# Editing a nanobody against an Azospirillum invasion associated locus B family protein

The target is an invasion associated locus B family protein from Azospirillum, or possibly one domain of it: MTAMRKAIITGALAALPLLMSGAPAIAVEPGKTFGDWQTECETPPDGKPRCFLSQTRVMENKEAKQATRILKASLGYFAPDGKGVMVVILPLGVDLRAGAALTIDDGKPLPLTYQQCIQDGCLANAPMDEATLTALRRSKGAQIAVRPYGGTQAVAFPISTKGITDGLAALKP

The starting nanobody, numbered sequentially along its chain: QVQLQESGGGLVQAGGSLRLSCAASGSVSSNNTMGWYRQAPGKQREFVAISRINFILYAGSVKGRFTISRDNAKNTVYLQMNSLEPEDTAVYYCNVQIGTKDYWGQGTQVTVSA

Folding the sequences together gives this model.
């Protein structure tokens, strides 16, 4: 009785390598520009490369002749289930309990959930379902809002959605 | 189950003020996001203001003119609308989000005449 189950499992395992080789993802060219977004690829410590669209907003201090990153937005399909995700690096000095929000055009603000803060900023993310990705593709712009510590009102930073349609298509065959 | 009832809409001349109220029935906590949205004829519903604990956000078009506030003891959210413009003419809807679910009121008409 046990031998018949092992034979069935062995036959199914022989087919699995062909299914893995049949995943026809088109290679993403890093550094390619789509409107105000560019492709970026990284290899995390777990060794699996991932590619996404990125946009960085900076504030210039003309007196000091320096530019400081305000935020970096990363958009792509690098969630474990292959679904859309946005990850943002936001300024320090925020109220983490208050959270953050993404607003696309004049739509309902979507929560962004903080994950960690490092020296370069606080990381937050949200899943990007297909309705949200469609809204981004059709939008004239978006904003990401944070709540500065000690206040009650959020502060919004604009981000461009220009190039998202072609950029997202380039990430996915 | 949550039910929402708006009040305080009406007709006002440009530059005037109105205060909208929205009373919620059912289980709503201060951690739930409550807010105001509006829909002008022929346009999609648009965000106006939201409030949750430690987080208040306004649409750019109303910032500085509108103030959202909340009375948790009465389960009520308010929208004080000052310096009204004809472009503010719309049906105003109250919303509460609990988890992934949205609850909407029936709406109250605001009309701003030139």
């Amino acid at each position: 009785m046990t031998a018949m189950r092992k034979a069935i499992i062995t036959g199914a395992l022989a087919a699995l390598p062909l299914l893995m080789s049949g995943a026809p993802a088109i290679a993403v060219e890093p550094g390619k520009t789509f409107g105000d977004w560019q492709t970026e690829c990284e290899t995390p410590p777990d060794g699996k490369p991932r590619c996404f669209l990125s946009q960085t907003r900076v504030m210039e201090n003309k007196e000091a002749k320096q530019a400081t990153r305000i935020l970096k937005a990363s958009l792509g399909y690098f969630a474990p289930d292959g679904k859309g995700v946005m990850v943002v690096i936001l300024p320090l000095g925020v109220d983490l309990r208050a959270g953050a929000a993404l607003t696309i055009d004049d739509g309902k603000p979507l929560p962004l959930t903080y994950q960690q803060c490092i020296q370069d900023g606080c990381l937050a993310n949200a899943p990007m379902d297909e309705a949200t990705l469609t809204a981004l593709r059709r939008s004239k712009g978006a904003q990401i809002a944070v709540r500065p510590y000690g206040g009650t009102q959020a502060v919004a930073f604009p981000i461009s959605t220009k190039g998202i349609t072609d950029g997202l298509a380039a990430l996915k065959p | 189950q949550v039910q929402l009832q708006e009040s305080g809409g009406g007709l006002v001349q440009a530059g005037g003020s109105l205060r909208l109220s929205c009373a919620a029935s059912g289980s709503v906590s201060s951690n739930n996001t409550m807010g105001w949205y509006r829909q002008a004829p022929g346009k999609q519903r648009e965000f106006v203001a939201i409030s949750r604990i430690n987080f208040i956000l306004y649409a750019g078009s109303v910032k500085g003119r509108f103030t959202i506030s909340r009375d948790n003891a009465k389960n009520t959210v308010y929208l004080q609308m000052n310096s009204l413009e004809p472009e503010d003419t719309a049906v105003y809807y109250c919303n509460v989000q609990i988890g992934t679910k949205d609850y909407w009121g029936q709406g109250t008409q605001v009309t701003v005449s030139a």

Every structure here was computed, and every verdict on binding is a prediction drawn from a modeled interface, not a measurement.

Candidate 1. Changing the binder's Asn54 to Arg, in CDR2, put the design ahead of the starting sequence in the prediction. Asn54 had hydrogen bonded through its backbone to the target's Arg147. Arginine kept that bond, added a salt bridge to the target's Asp95, and lay against its helical Arg97 and Ala98. The new charge pairing and packing apparently outweighed the cost of sitting near the positive Arg97 and Arg147. This design became the parent.

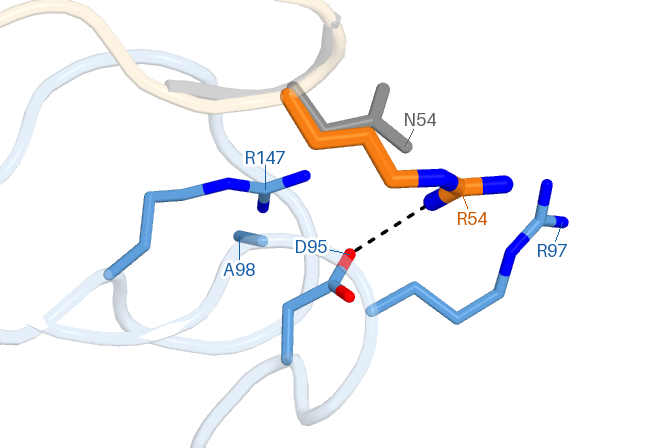
Asn54 to Arg beside the target's Asp95, Arg97, Ala98 and Arg147, with the old side chain gray, the new one orange and target residues blue. Throughout, dashed lines are the polar contacts of just the one model drawn; the discussion ignores those that don't recur across predictions.

Candidate 2. With Thr100 to Ser in CDR3, the design came out about level with the parent in the prediction. Neither side chain held a steady contact with the target, so removing a methyl group probably mattered little here. The parent stayed as it was.

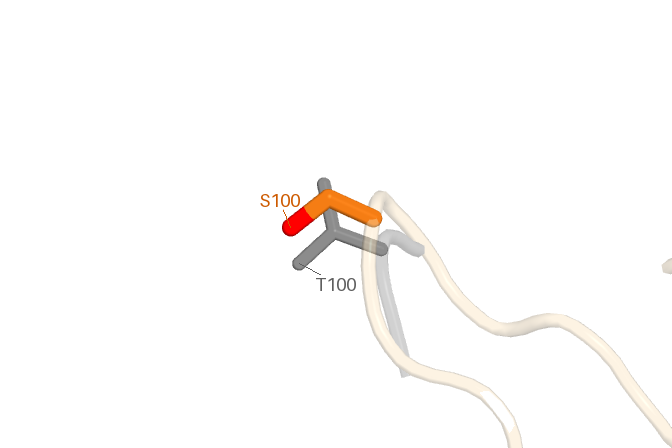
Thr100 to Ser, with no target residue close enough to draw.

Candidate 3. Leu57 to Val, in CDR2, came out far behind in the prediction. The binder's leucine had rested on a nonpolar patch formed by the target's Pro109, Ala145 and Ala154. With valine, the complex could no longer be modeled with confidence. Valine is also hydrophobic, but it is shorter and branches next to the backbone, so it may have been unable to cover the same patch. Leucine stayed.

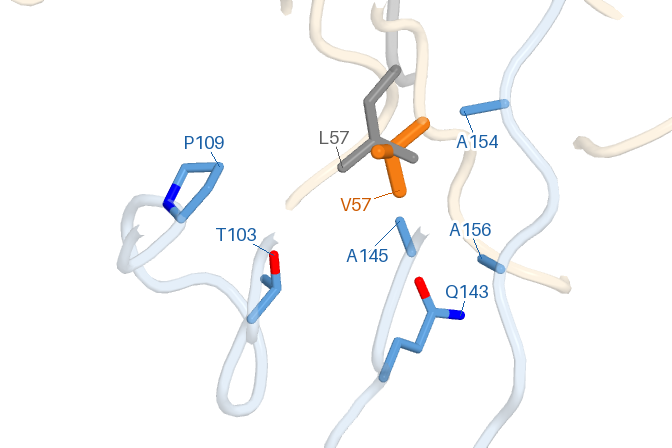
Leu57 to Val near the target's Thr103, Pro109, Ala145 and Ala154.

Candidate 4. Leu57 to Gly also left the design far behind the parent in the prediction, with no reliable placement on the target. Glycine offers no side chain to lay against the target's proline and alanines, and it makes the backbone more flexible. Either effect could have unsettled this stretch of CDR2.

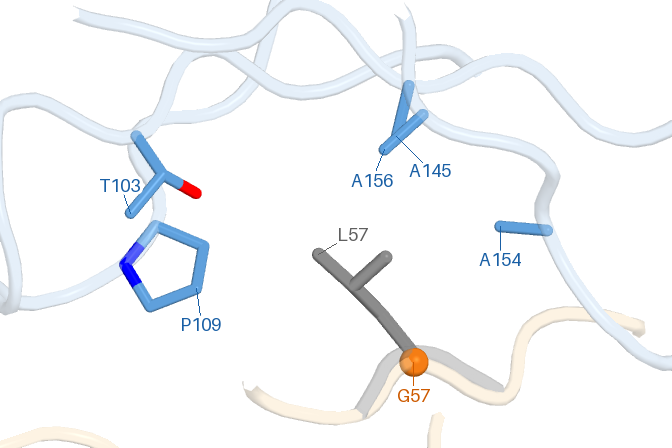
Leu57 to Gly, laid onto the parent's pose, near the target's Pro109, Ala145 and Ala154.

Candidate 5. In CDR3, Asp102 to Leu fell far behind in the prediction. The binder's aspartate had formed a salt bridge with Lys108, on a target loop, and the leucine version found no convincing way to dock. Leucine is similar in shape but uncharged, which suggests that the pairing with lysine helped hold the nanobody in place. The edit was dropped.

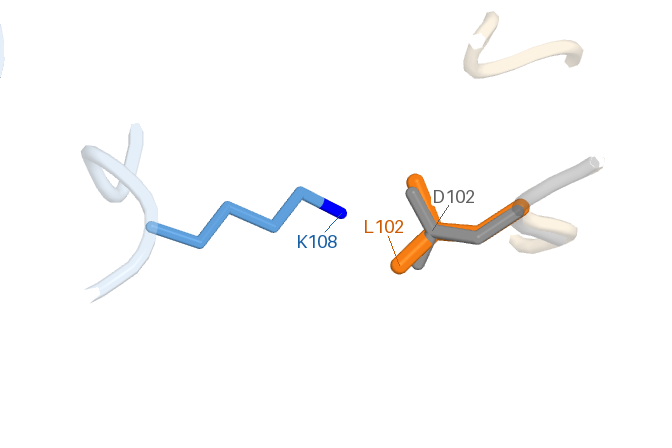
Asp102 to Leu, laid onto the parent's pose, beside the target's Lys108.

Candidate 6. Leu57 to Ile came out far behind in the prediction, and its position on the target was uncertain. Isoleucine matches leucine in size and is just as greasy, but like valine it branches close to the backbone. Taken together, the valine, glycine and isoleucine results suggested that the patch at the target's Pro109, Ala145 and Ala154 suited leucine's particular reach and shape.

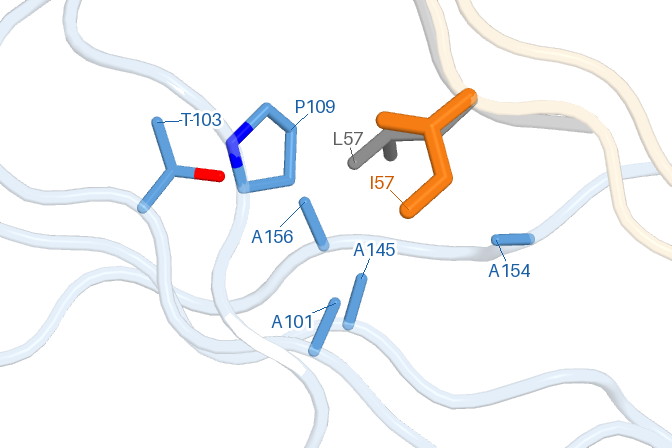
Leu57 to Ile, laid onto the parent's pose, near the target's Pro109, Ala145 and Ala154.

Candidate 7. Tyr58 to Leu in CDR2 and Asp102 to Glu in CDR3 were made together, and the pair landed far behind in the prediction. In the parent, the tyrosine leaned on the target's Gln153 and the aspartate paired with its Lys108. The variant gave no trustworthy complex. Leucine gave up the aromatic ring, while glutamate kept the charge on a longer arm. Either edit, or both, could have been responsible, and neither was kept.

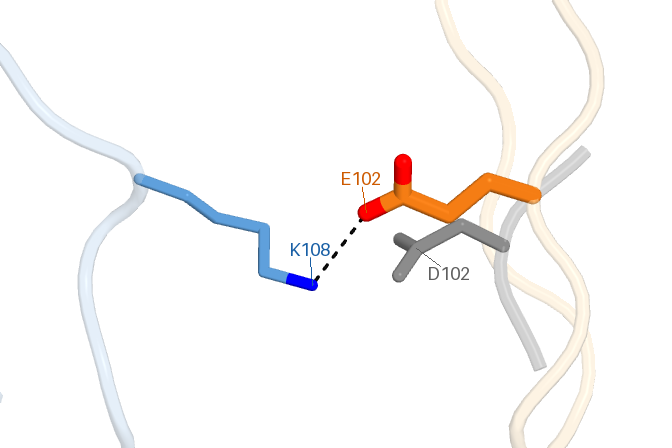
Asp102 to Glu beside the target's Lys108.

Candidate 8. Arg54 to Glu sent the design far behind in the prediction and left its docking unresolved. A negative side chain might seem a good partner for the target's nearby Arg97 and Arg147. However, the binder's arginine had been paired with the target's Asp95, and reversing the charge probably turned that attraction into repulsion. Arginine remained.

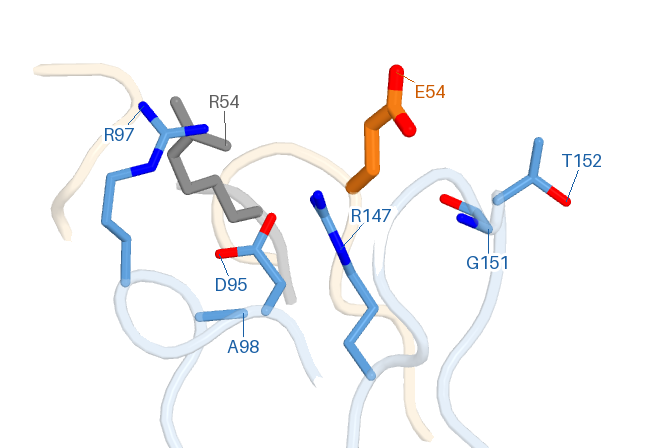
Arg54 to Glu among the target's Asp95, Arg97, Ala98 and Arg147.

Candidate 9. Asn32 to Asp in CDR1, combined with Ile53 to Thr in CDR2, came out ahead in the prediction. The binder's residue 32 had no lasting contact with the target before or after, and residue 53 only grazed the target's Ala98 in both forms. The contacts therefore did not explain the gain, and neither edit could be credited alone. Both were carried into the new parent.

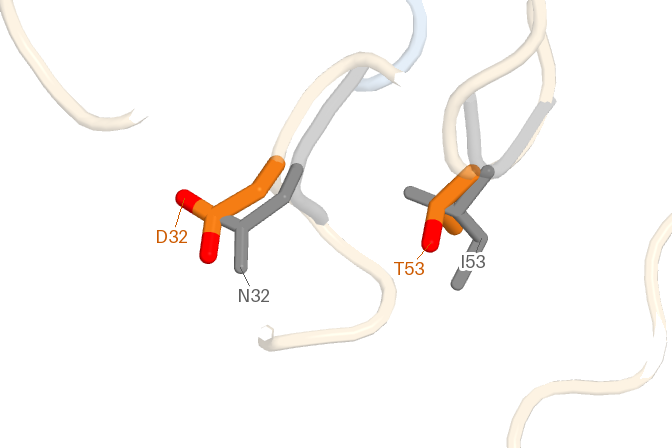
Ile53 to Thr and Asn32 to Asp, with no target residue close enough to draw.

Candidate 10. The prediction placed Tyr58 to Arg far behind the parent. The binder's tyrosine had packed against the target's Gln153, and with arginine no dependable binding arrangement emerged. A flat aromatic ring may make a better resting surface for glutamine than a flexible, charged chain does. That reading would also fit the earlier leucine variant, although a second edit clouded that result. Tyrosine stayed.

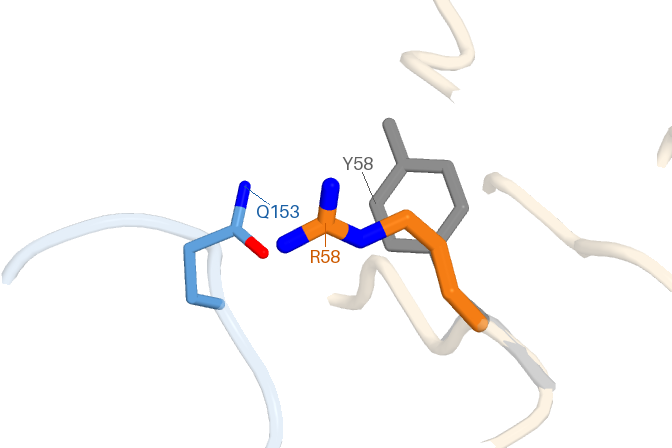
Tyr58 to Arg next to the target's Gln153.

Candidate 11. Gln97 to Pro, in the binder's CDR3, finished far behind in the prediction. Glutamine had only brushed the target's Lys108, and proline made no consistent contact at all. Losing so light a touch seemed too little to account for the drop. Proline restricts the backbone and removes its amide hydrogen, so it may instead have distorted the base of CDR3. The parent was unchanged.

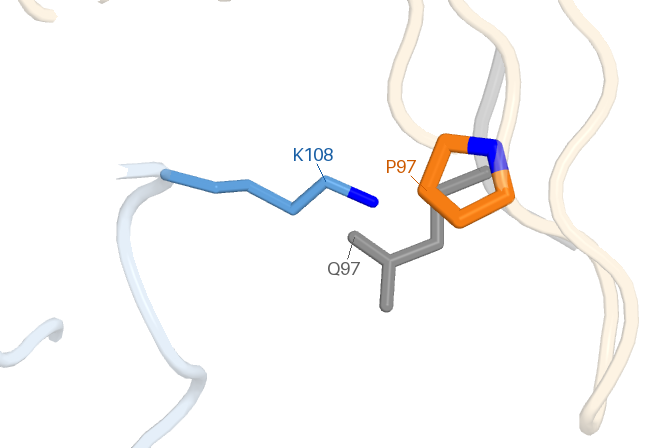
Gln97 to Pro near the target's Lys108.

Candidate 12. Arg54 to Gly together with Thr100 to Ser came out far behind in the prediction, without a credible model of the complex. Glycine removed the side chain that had paired with the target's Asp95 and lain against its Arg97 and Ala98. The binder's Thr100 had no regular target contact, and serine there had been neutral on an earlier parent, so the loss of arginine was the likelier cause. Neither edit was retained.

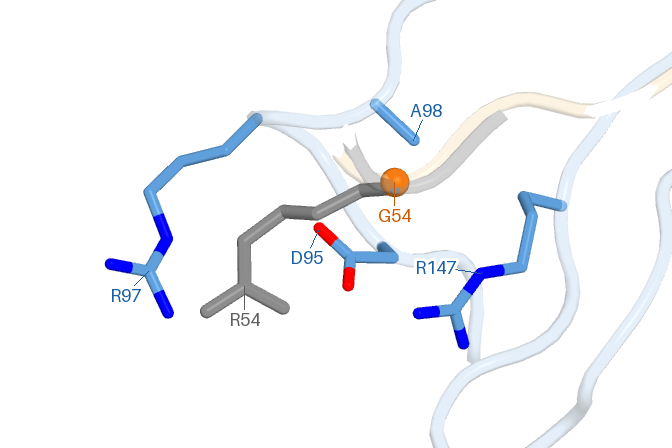
Arg54 to Gly, laid onto the parent's pose, near the target's Asp95, Arg97, Ala98 and Arg147.

Candidate 13. Gln97 to Asp moved the design ahead in the prediction. Where the binder's glutamine had hardly reached the target's Lys108, aspartate packed against it and formed a salt bridge. The binder's Asp102 was already paired with the same lysine, so CDR3 now met its positive charge with a small acidic cluster. That closer charge match plausibly explained the gain, and this design took over as the parent.

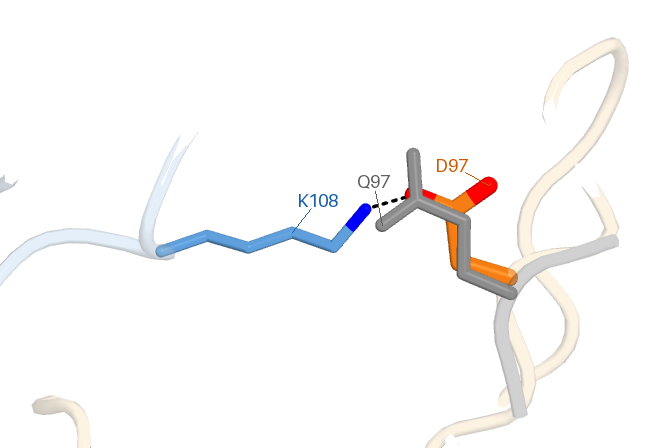
Gln97 to Asp beside the target's Lys108.

Candidate 14. Phe55 to Tyr, in CDR2, dropped far behind in the prediction. The binder's phenylalanine had nestled among the target's Ala98, Gly99, Ala100, Ala101, Ala145, Val146 and Ala154, a surface of small, nonpolar residues. Tyrosine adds only a hydroxyl, yet the model no longer settled on a clear complex. The site may have had no room for that group, or no hydrogen bond partner to make up for burying it. Phenylalanine stayed.

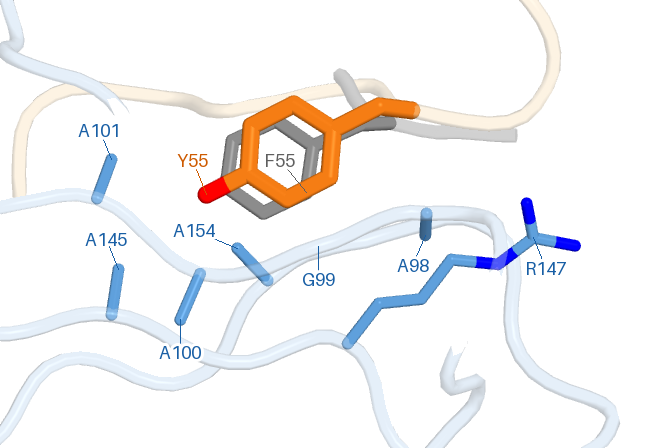
Phe55 to Tyr among the target's Ala98, Gly99, Ala100, Ala101, Ala145 and Ala154.

Candidate 15. With Arg54 to Ile, the design again came out far behind in the prediction, and its placement was unreliable. Isoleucine could offer some nonpolar packing, but it could not replace the salt bridge to the target's Asp95. A branched, greasy side chain was probably a poor match for a spot bordered by that aspartate and the target's Arg97 and Arg147. The edit was not kept.

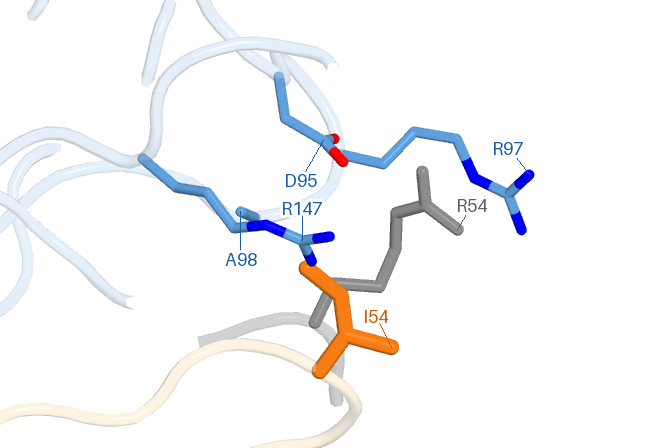
Arg54 to Ile, laid onto the parent's pose, near the target's Asp95, Arg97, Ala98 and Arg147.

Candidate 16. Arg54 to Gly, this time alone, trailed far behind the parent in the prediction. The backbone hydrogen bond to the target's Arg147 survived, but the salt bridge to Asp95 and the packing on Arg97 and Ala98 disappeared. Elsewhere, the binder's Tyr37 lost contact with the target's Pro109, and the binder's Arg52 lost its hydrogen bond to the backbone of the target's Ala100. The binder's Ile56 gained packing and a backbone hydrogen bond with the target's Thr152, which did not make up the difference. Arginine's side chain thus appeared to help seat the wider interface.

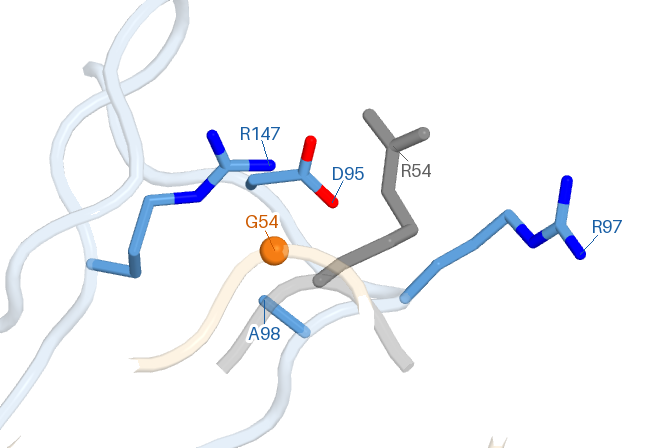
Arg54 to Gly near the target's Asp95, Arg97, Ala98 and Arg147.

The best design overall was candidate 13, carrying Asn32 to Asp, Ile53 to Thr, Asn54 to Arg and Gln97 to Asp. It came out far ahead of the starting nanobody in the prediction, with a confidently modeled interface.

Its sequence: QVQLQESGGGLVQAGGSLRLSCAASGSVSSNDTMGWYRQAPGKQREFVAISRTRFILYAGSVKGRFTISRDNAKNTVYLQMNSLEPEDTAVYYCNVDIGTKDYWGQGTQVTVSA

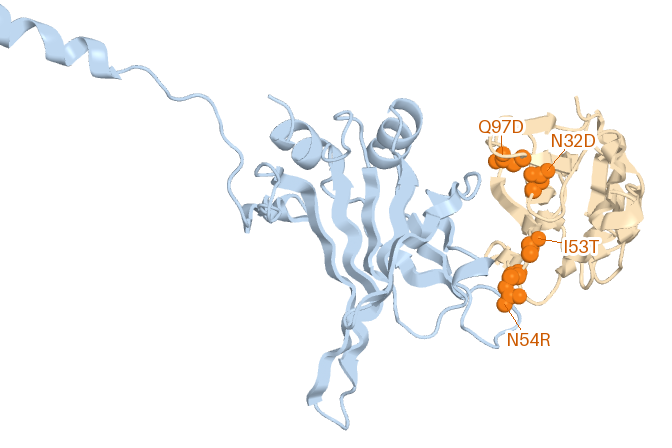
The whole final complex, with the target pale blue, the binder pale orange and the side chains that differ from the start as orange spheres.

For this target, the predictions favored a closely fitted nonpolar center with matched charges on either side. In the center, the binder's Phe55 covered the alanine-rich surface and Leu57 lay on the target's Pro109, Ala145 and Ala154, with Tyr58 against its Gln153. On one side, a long, positive Arg54 reached the target's Asp95. On the other, the short, acidic Asp97 and Asp102 met the target's Lys108.

Other binder residues supported the modeled interface but were never varied. Framework Tyr37 and Phe47, along with Ile50 in CDR2, packed on the target's Pro109, while Arg52 and the backbones of Phe47 and Ile56 hydrogen bonded to the target's main chain.

The predictions argued against tyrosine at binder position 55, shorter or differently branched residues at 57, and arginine at 58. They also disfavored glutamate, isoleucine or glycine at 54, proline at 97, and leucine in place of the charge at 102. Even conservative swaps were costly in the nonpolar center, and the gains that the contacts could explain came from giving the target's Asp95 and Lys108 oppositely charged partners.